# Tuning a minibinder against a cupin domain protein

The target is a cupin type-1 domain-containing protein, a member of a family built around a small β-barrel.

Target sequence: MDKEKLIQEAYLVSHKIEENGNFPNNPIYPLMIYKGAFLIHPDDKIDVIKTVFAQNGYSNAWAGGIFDYHHYHSNTHEVMGVYCGNADVQFGGEHGVCIELDKGDVVVIPAGVAHKRLRASDDFTVLGAYPKGSEYNMKYGKPEERPEADEDIEKVDKPDNDPVYGNSGHLFECWYNQQCKNV

The binding site spans strands and loops, mixing aromatic side chains with charged ones. The binder is a helical minibinder of 66 residues.

Starting binder sequence: SDKEEAFRLLRELEELLRRIMRTEDRKELEKRAREVQKRLSKYAEEDEEVFDRYPEITEKYRPYVN

Predicted complex (target, then binder):
Amino acid sequence: MDKEKLIQEAYLVSHKIEENGNFPNNPIYPLMIYKGAFLIHPDDKIDVIKTVFAQNGYSNAWAGGIFDYHHYHSNTHEVMGVYCGNADVQFGGEHGVCIELDKGDVVVIPAGVAHKRLRASDDFTVLGAYPKGSEYNMKYGKPEERPEADEDIEKVDKPDNDPVYGNSGHLFECWYNQQCKNV
Amino acid sequence: SDKEEAFRLLRELEELLRRIMRTEDRKELEKRAREVQKRLSKYAEEDEEVFDRYPEITEKYRPYVN
Repeated sequence: MDKEKLIQEAYLVSHKIEENGNFPNNPIYPLMIYKGAFLIHPDDKIDVIKTVFAQNGYSNAWAGGIFDYHHYHSNTHEVMGVYCGNADVQFGGEHGVCIELDKGDVVVIPAGVAHKRLRASDDFTVLGAYPKGSEYNMKYGKPEERPEADEDIEKVDKPDNDPVYGNSGHLFECWYNQQCKNV
Repeated sequence: SDKEEAFRLLRELEELLRRIMRTEDRKELEKRAREVQKRLSKYAEEDEEVFDRYPEITEKYRPYVN
């Protein structure tokens, strides 16, 4: 795999997602979308994404779609790379931010940030992975999940590396320095 | 009733996902599964018992869910 030809400079979109009803979301780390981070060629297998994520410390990967109900993980952050197709995904719970994800995009989802697929092309496929290969839990925005979920979210530390750019990139700008700008 | 229909769709979805797991030529099965999921997503927003069951199915068969 030629990592230099696969990875390109993304256009960053970021959103700090505040608490929303029964969804704690993450008041510290913004949701980050790296638009066009991967230049995926027709002959590339989904494993090209898995390899980049694993090299940067994100593993325990899966391939598939995004569930069509609100859910979040209170015990880990999550990264997804879009291998194929497109989808509209709502982040943050009811009335939350709706974002179109397209082939080549990467989304970095802070622990606690709810997500729900609203629409997807038939071929929509992502590769999801977790810092240090964490075993993720499933939360649905039920009242009894809190405040334990909030406490768990607060304990999830920042990943060591950017999932795409390694020892550089937007993770450091946005989560470490908290100086993320929507450009 | 809507609840009876939702539970029928829950059973149908699980059967579809089992068949998808066993089938190489699964395009039509996948199309039907997406239709069933779309309807179940709406029922799950309206009925807590449906919402308790729906994610159990999709999460069990995660590799085969779009």

Every structure and outcome here reflects a computational model's view of the interface, not a laboratory measurement. Each round mutates the working design, meaning the best binder so far, and is judged against it. Mutations carry forward only when they improve on that design.

## Round 1: p.Asp2Glu

The predicted effect of p.Asp2Glu on binding is neutral. Neither acidic side chain makes a lasting target contact from this spot in helix 1, so the extra length probably has nothing to reach. Asp2 stays.

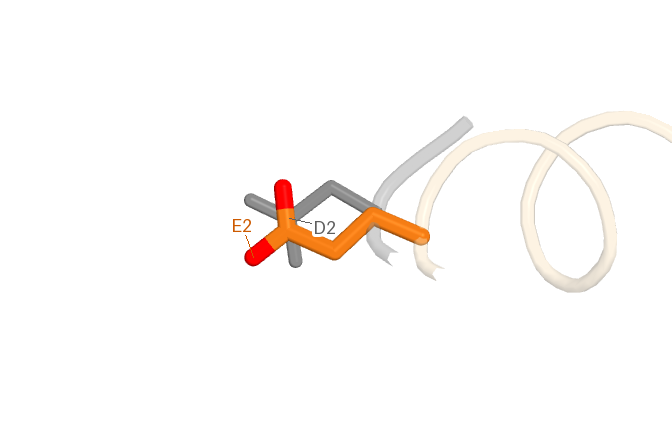
Close-up of p.Asp2Glu, with the old side chain gray and the new one orange; target residues, blue in close-ups, are too distant to appear here. Dashes in these pictures mark polar contacts in a single prediction; a bond that most other predictions lack is treated as absent in the text.

## Round 2: p.Ser41Phe

With p.Ser41Phe, predicted affinity worsens sharply. Ser41, in binder helix 2, hydrogen-bonds to the backbone of target Asp68, whereas the variant cannot be placed reliably on the target. Phenylalanine lacks the hydroxyl and is probably too bulky for so close an approach.

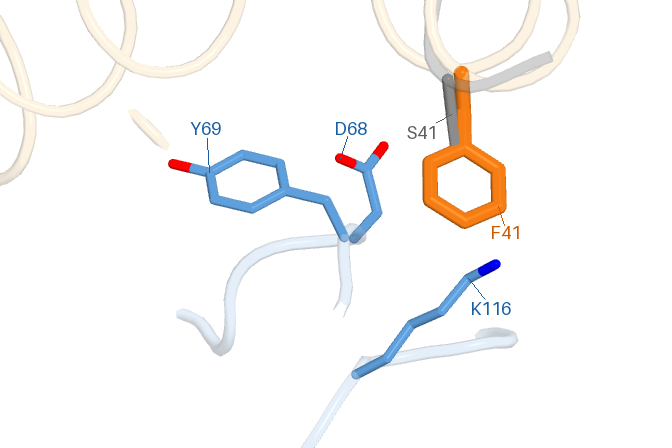
The p.Ser41Phe variant laid onto the earlier pose, beside target Asp68, Tyr69 and Lys116.

## Round 3: p.Val65His

The p.Val65His variant is predicted to bind far less tightly than the working design. Val65, in the binder's terminal loop, only grazes target Gly64, Gly65 and Phe67. With histidine, no convincing complex forms, suggesting that a larger, polar ring fits poorly here.

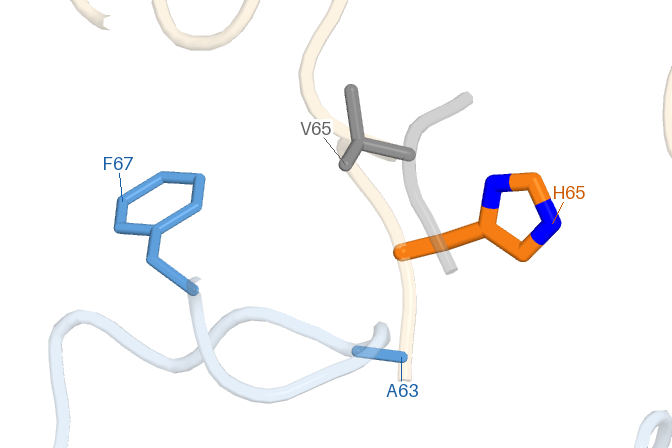
The p.Val65His variant laid onto the earlier pose, beside target Ala63 and Phe67.

## Round 4: p.Phe51Tyr

For p.Phe51Tyr, computed binding is down. Phe51, in binder helix 3, rests against target Tyr140 and Lys142. Tyrosine keeps that packing and adds a hydrogen bond to the Tyr140 backbone, so the contacts do not explain the decline. An added hydrogen bond is no guarantee of improvement.

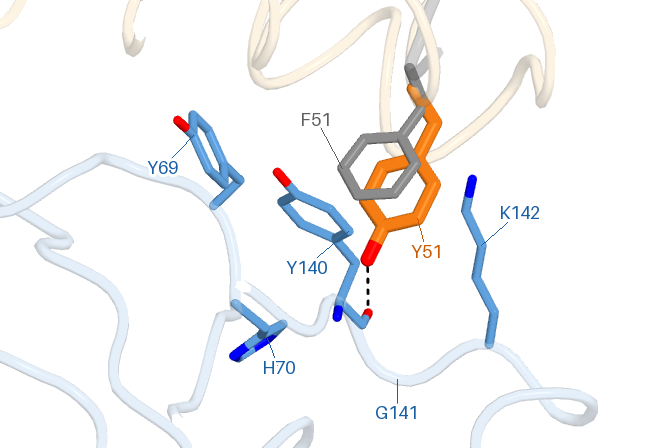
Close-up of p.Phe51Tyr with target Tyr69, Tyr140 and Lys142.

## Round 5: p.Glu45Gly

The model finds p.Glu45Gly unfavorable. Binder helix 2 gives up its salt bridge to target Lys116, and the hydrogen bonds from binder Ser41 to target Asp68 and from binder Glu59 to target Tyr69 also disappear. Glycine may loosen the helix as well as removing the charge.

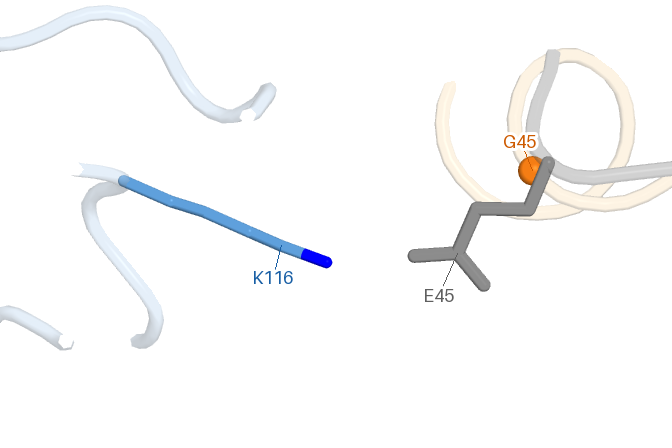
Close-up of p.Glu45Gly with target Lys116.

## Round 6: p.Glu59Pro + p.Asn66Phe

With p.Glu59Pro + p.Asn66Phe, predicted affinity worsens greatly. Glu59, in binder helix 3, lies against target Phe67, Met138 and Tyr140 and hydrogen-bonds to Tyr69 and Tyr140. The binder's last residue, Asn66, brushes target Gly65, Arg117, Asp122 and Phe124. The variant has no dependable binding arrangement. Proline could disturb the helix and phenylalanine could crowd the loop, but this round cannot separate the two.

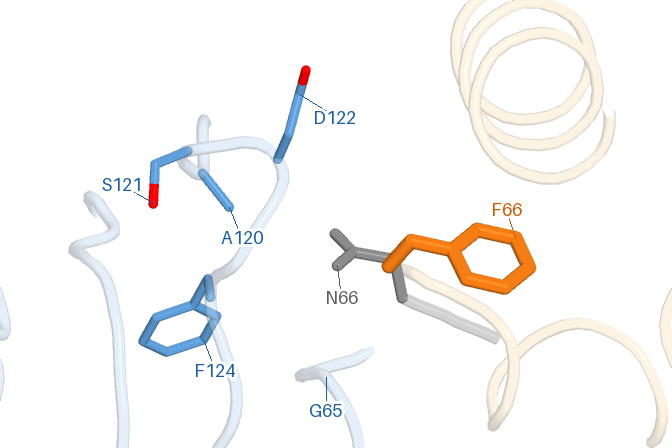
The p.Asn66Phe mutation laid onto the earlier pose, beside target Gly65, Asp122 and Phe124.

## Round 7: p.Ala33Ser + p.Pro63Gln

The p.Ala33Ser + p.Pro63Gln variant is predicted to bind more tightly, and it becomes the working design. Before and after, binder position 33 in helix 2 has no persistent target contact, while loop position 63 just reaches target Ala63. These contacts leave the gain unexplained. Removing proline might let the loop settle differently, but neither mutation can be credited alone.

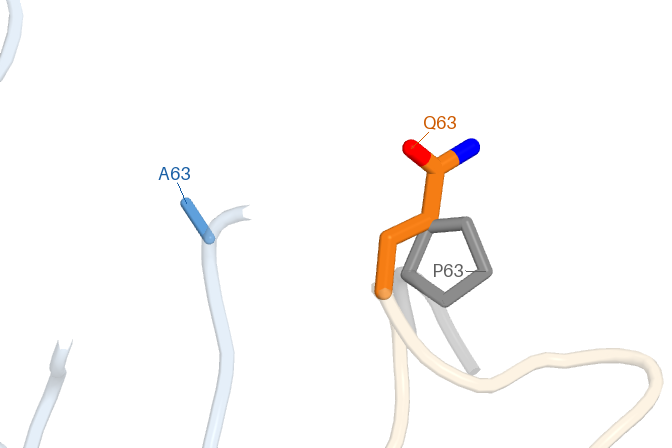
Close-up of p.Pro63Gln with target Ala63.

## Round 8: p.Asn66Gln

For p.Asn66Gln, computed binding is down steeply. In the working design, binder Asn66 now hydrogen-bonds to the backbones of target Asp122 and Phe124. Glutamine offers the same amide one methylene farther out, yet the binder's placement becomes uncertain. Side-chain length appears to matter here.

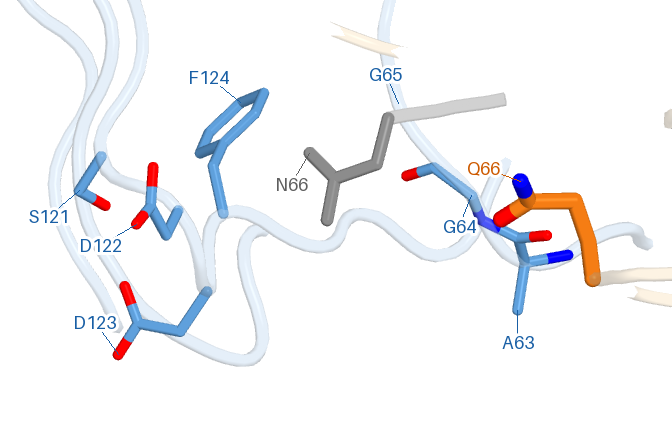
The p.Asn66Gln variant laid onto the earlier pose, beside target Gly65, Asp122 and Phe124.

## Round 9: p.Val65Asn

The model finds p.Val65Asn strongly unfavorable. Binder Val65 now packs against target Phe67 and shares a main-chain hydrogen bond with target Gly65. Asparagine preserves that bond but loses the packing, and binder Ser41 loses its bond to target Asp68. Together with the histidine result, this suggests a preference for a compact, nonpolar side chain.

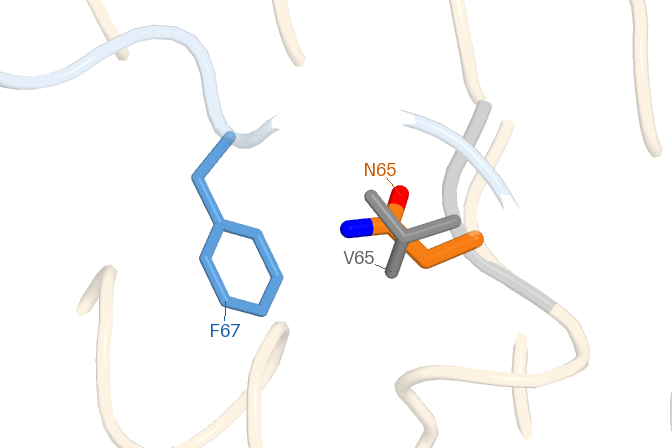
Close-up of p.Val65Asn with target Phe67.

## Round 10: p.Gln63Phe

With p.Gln63Phe, predicted affinity worsens by a wide margin. The binder loop trades a glancing contact with target Ala63 for packing against target Trp62. That looks attractive and does not account for the result; perhaps accommodating the ring strains the loop.

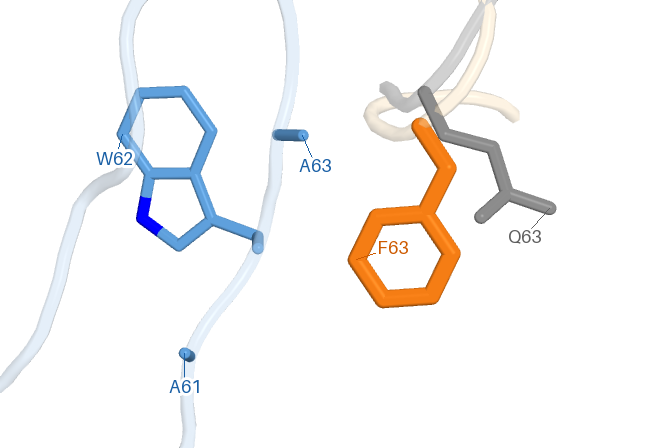
Close-up of p.Gln63Phe with target Ala61, Trp62 and Ala63.

## Round 11: p.Gln37Leu

The p.Gln37Leu variant is expected to bind much less tightly. Gln37, in binder helix 2, only skims target Asp68 and Arg117, yet with leucine the model cannot settle on a complex. A polar amide may suit these charged neighbors better than a hydrocarbon does.

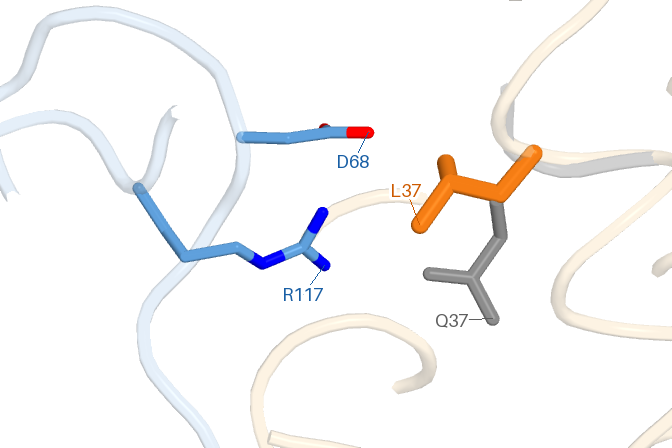
The p.Gln37Leu variant laid onto the earlier pose, beside target Asp68 and Arg117.

## Round 12: p.Thr58Met

For p.Thr58Met, computed binding is up, and the mutation is kept. Thr58, in binder helix 3, contacts target Phe67 and hydrogen-bonds to target Tyr69. Methionine gives up the bond and packs against both residues. Its long, flexible, nonpolar side chain plausibly covers this aromatic patch better.

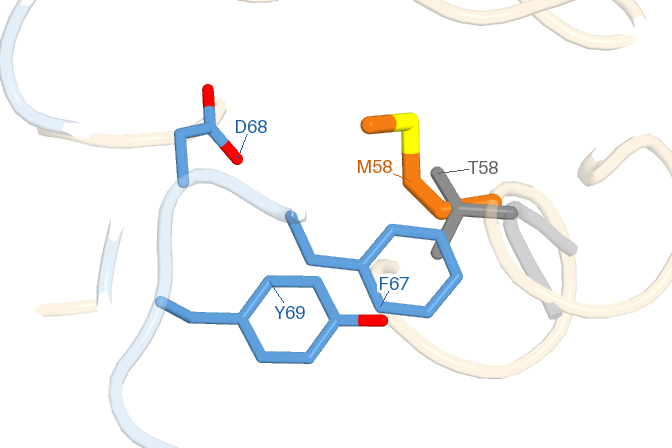
Close-up of p.Thr58Met with target Phe67, Asp68 and Tyr69.

## Round 13: p.Glu59Pro

The model finds p.Glu59Pro highly unfavorable. Binder Glu59 hydrogen-bonds to target Tyr69 and Tyr140 while lying against Phe67 and Met138; with proline, no reliable complex emerges. Proline cannot make those side-chain bonds and probably distorts helix 3. This mutation could explain round 6 by itself, leaving the effect of p.Asn66Phe unknown.

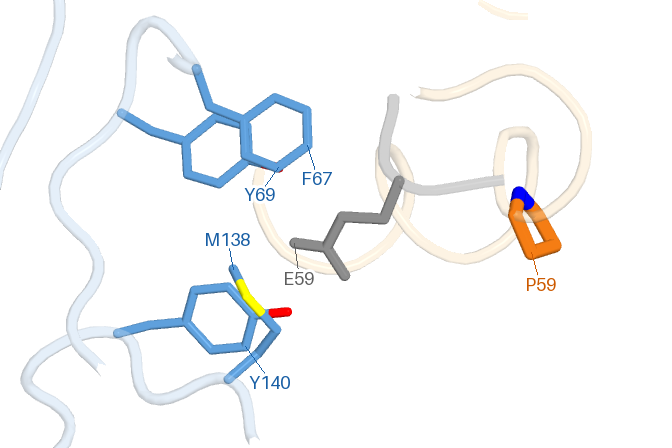
The p.Glu59Pro variant laid onto the earlier pose, beside target Phe67, Tyr69, Met138 and Tyr140.

## Round 14: p.Met58Leu + p.Arg62Ala

With p.Met58Leu + p.Arg62Ala, predicted affinity worsens. Leucine retains methionine's packing against target Phe67 and Tyr69. Arg62, in the binder loop, lies along target Trp62 and Phe67 and hydrogen-bonds to target Tyr136, whereas alanine scarcely reaches Phe67. Losing arginine seems the likelier cause, although neither mutation is tested alone.

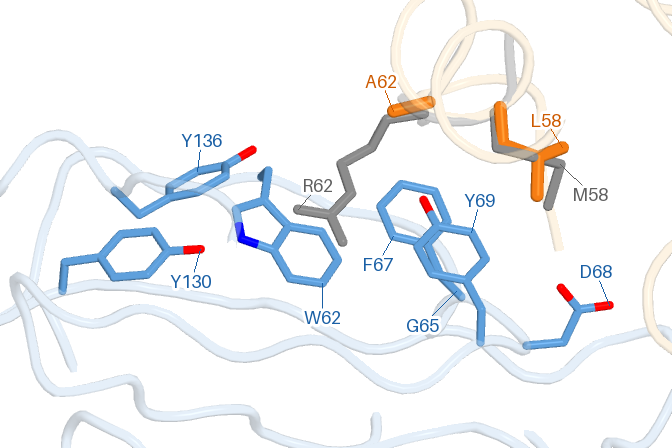
Close-up of p.Met58Leu + p.Arg62Ala with target Trp62, Phe67, Tyr69 and Tyr136.

## Round 15: p.Ser41His

The p.Ser41His variant is predicted to bind far more weakly. Binder Ser41 hydrogen-bonds to the backbone of target Asp68, and although histidine can also form hydrogen bonds, the variant has no trustworthy placement. Polar and nonpolar rings both fare badly here, pointing to size as the likely problem.

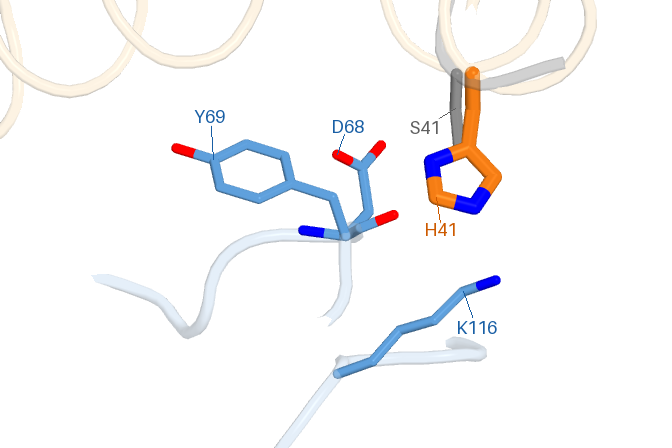
The p.Ser41His variant laid onto the earlier pose, beside target Asp68, Tyr69 and Lys116.

## Round 16: p.Gln63Leu

For p.Gln63Leu, computed binding is down. Both side chains make only marginal contact with target Ala63, so the contacts offer no explanation. Taken with phenylalanine, leucine hints that this binder loop position disfavors large hydrophobic groups.

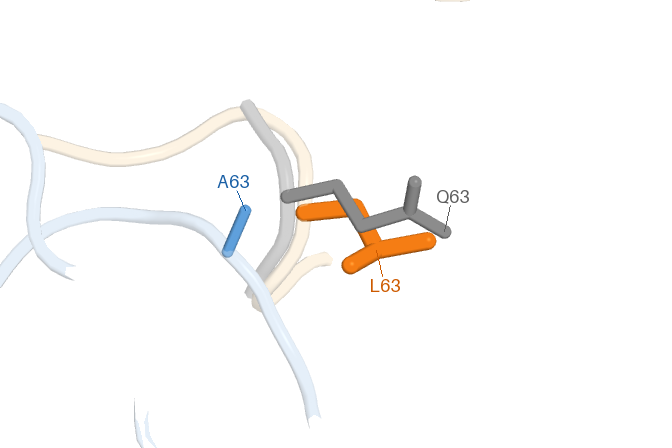
Close-up of p.Gln63Leu with target Ala63.

## Round 17: p.Pro55Ala

The model finds p.Pro55Ala favorable, and it joins the working design. Like proline, alanine in binder helix 3 sits against target Tyr69 and Tyr140. Elsewhere, binder Glu48 gains a salt bridge to target Lys142, binder Phe51 loses its packing against that lysine, and binder Ser41 loses its bond to target Asp68. Alanine suits helices and may let this one seat itself differently.

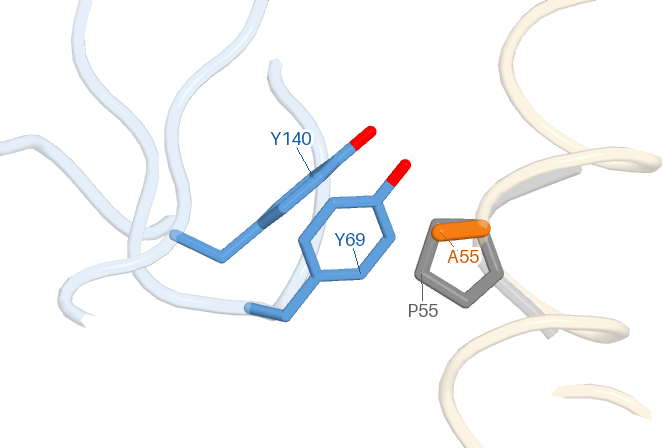
Close-up of p.Pro55Ala with target Tyr69 and Tyr140.

## The resulting design

The best design overall carries p.Ala33Ser + p.Pro55Ala + p.Thr58Met + p.Pro63Gln. It is predicted to bind far better than the starting binder, and its interface is modelled with confidence.

Final binder sequence: SDKEEAFRLLRELEELLRRIMRTEDRKELEKRSREVQKRLSKYAEEDEEVFDRYAEIMEKYRQYVN

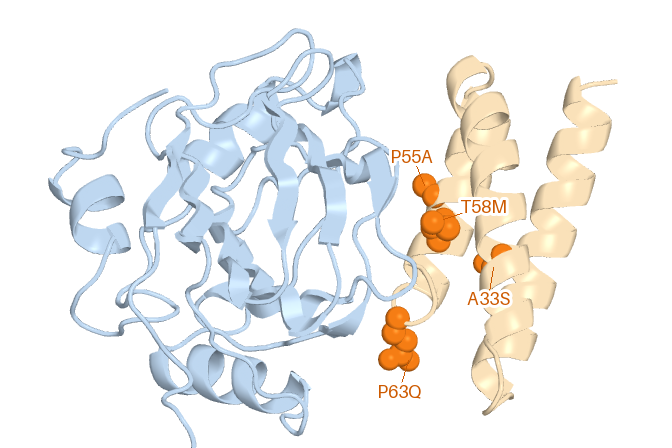
The whole final complex, with the target pale blue, the binder pale orange and the side chains that differ from the start as orange spheres.

## What this target wants from a binder

The predictions favor a binder whose third helix and terminal loop cover the target's aromatic Trp62, Phe67, Tyr69 and Tyr140. In that helix, this means phenylalanine at 51, a small helix-friendly residue at 55, a flexible hydrophobic one at 58 and a hydrogen-bonding glutamate at 59. In the loop, the favored design has a long arginine at 62, polar glutamine at 63, compact valine at 65 and asparagine's short amide at 66.

Polar contacts surround this core. Binder Arg34 pairs with target Asp122, binder Tyr54 hydrogen-bonds to target Asp68, and binder Glu48 and Asp52 pair with target Lys142, although Glu48 also sits near the like charge of target Glu144. No round mutates these binder positions, so their value is inferred from the modelled structure.

The predictions argue against rings at binder position 41, leucine at 37, glycine at 45, tyrosine at 51, proline at 55 or 59, bulky hydrophobic residues at 63, polar residues at 65 and a longer amide at 66. They also counsel care at the edge of the interface, where residues that hardly meet the target can still be very sensitive to change.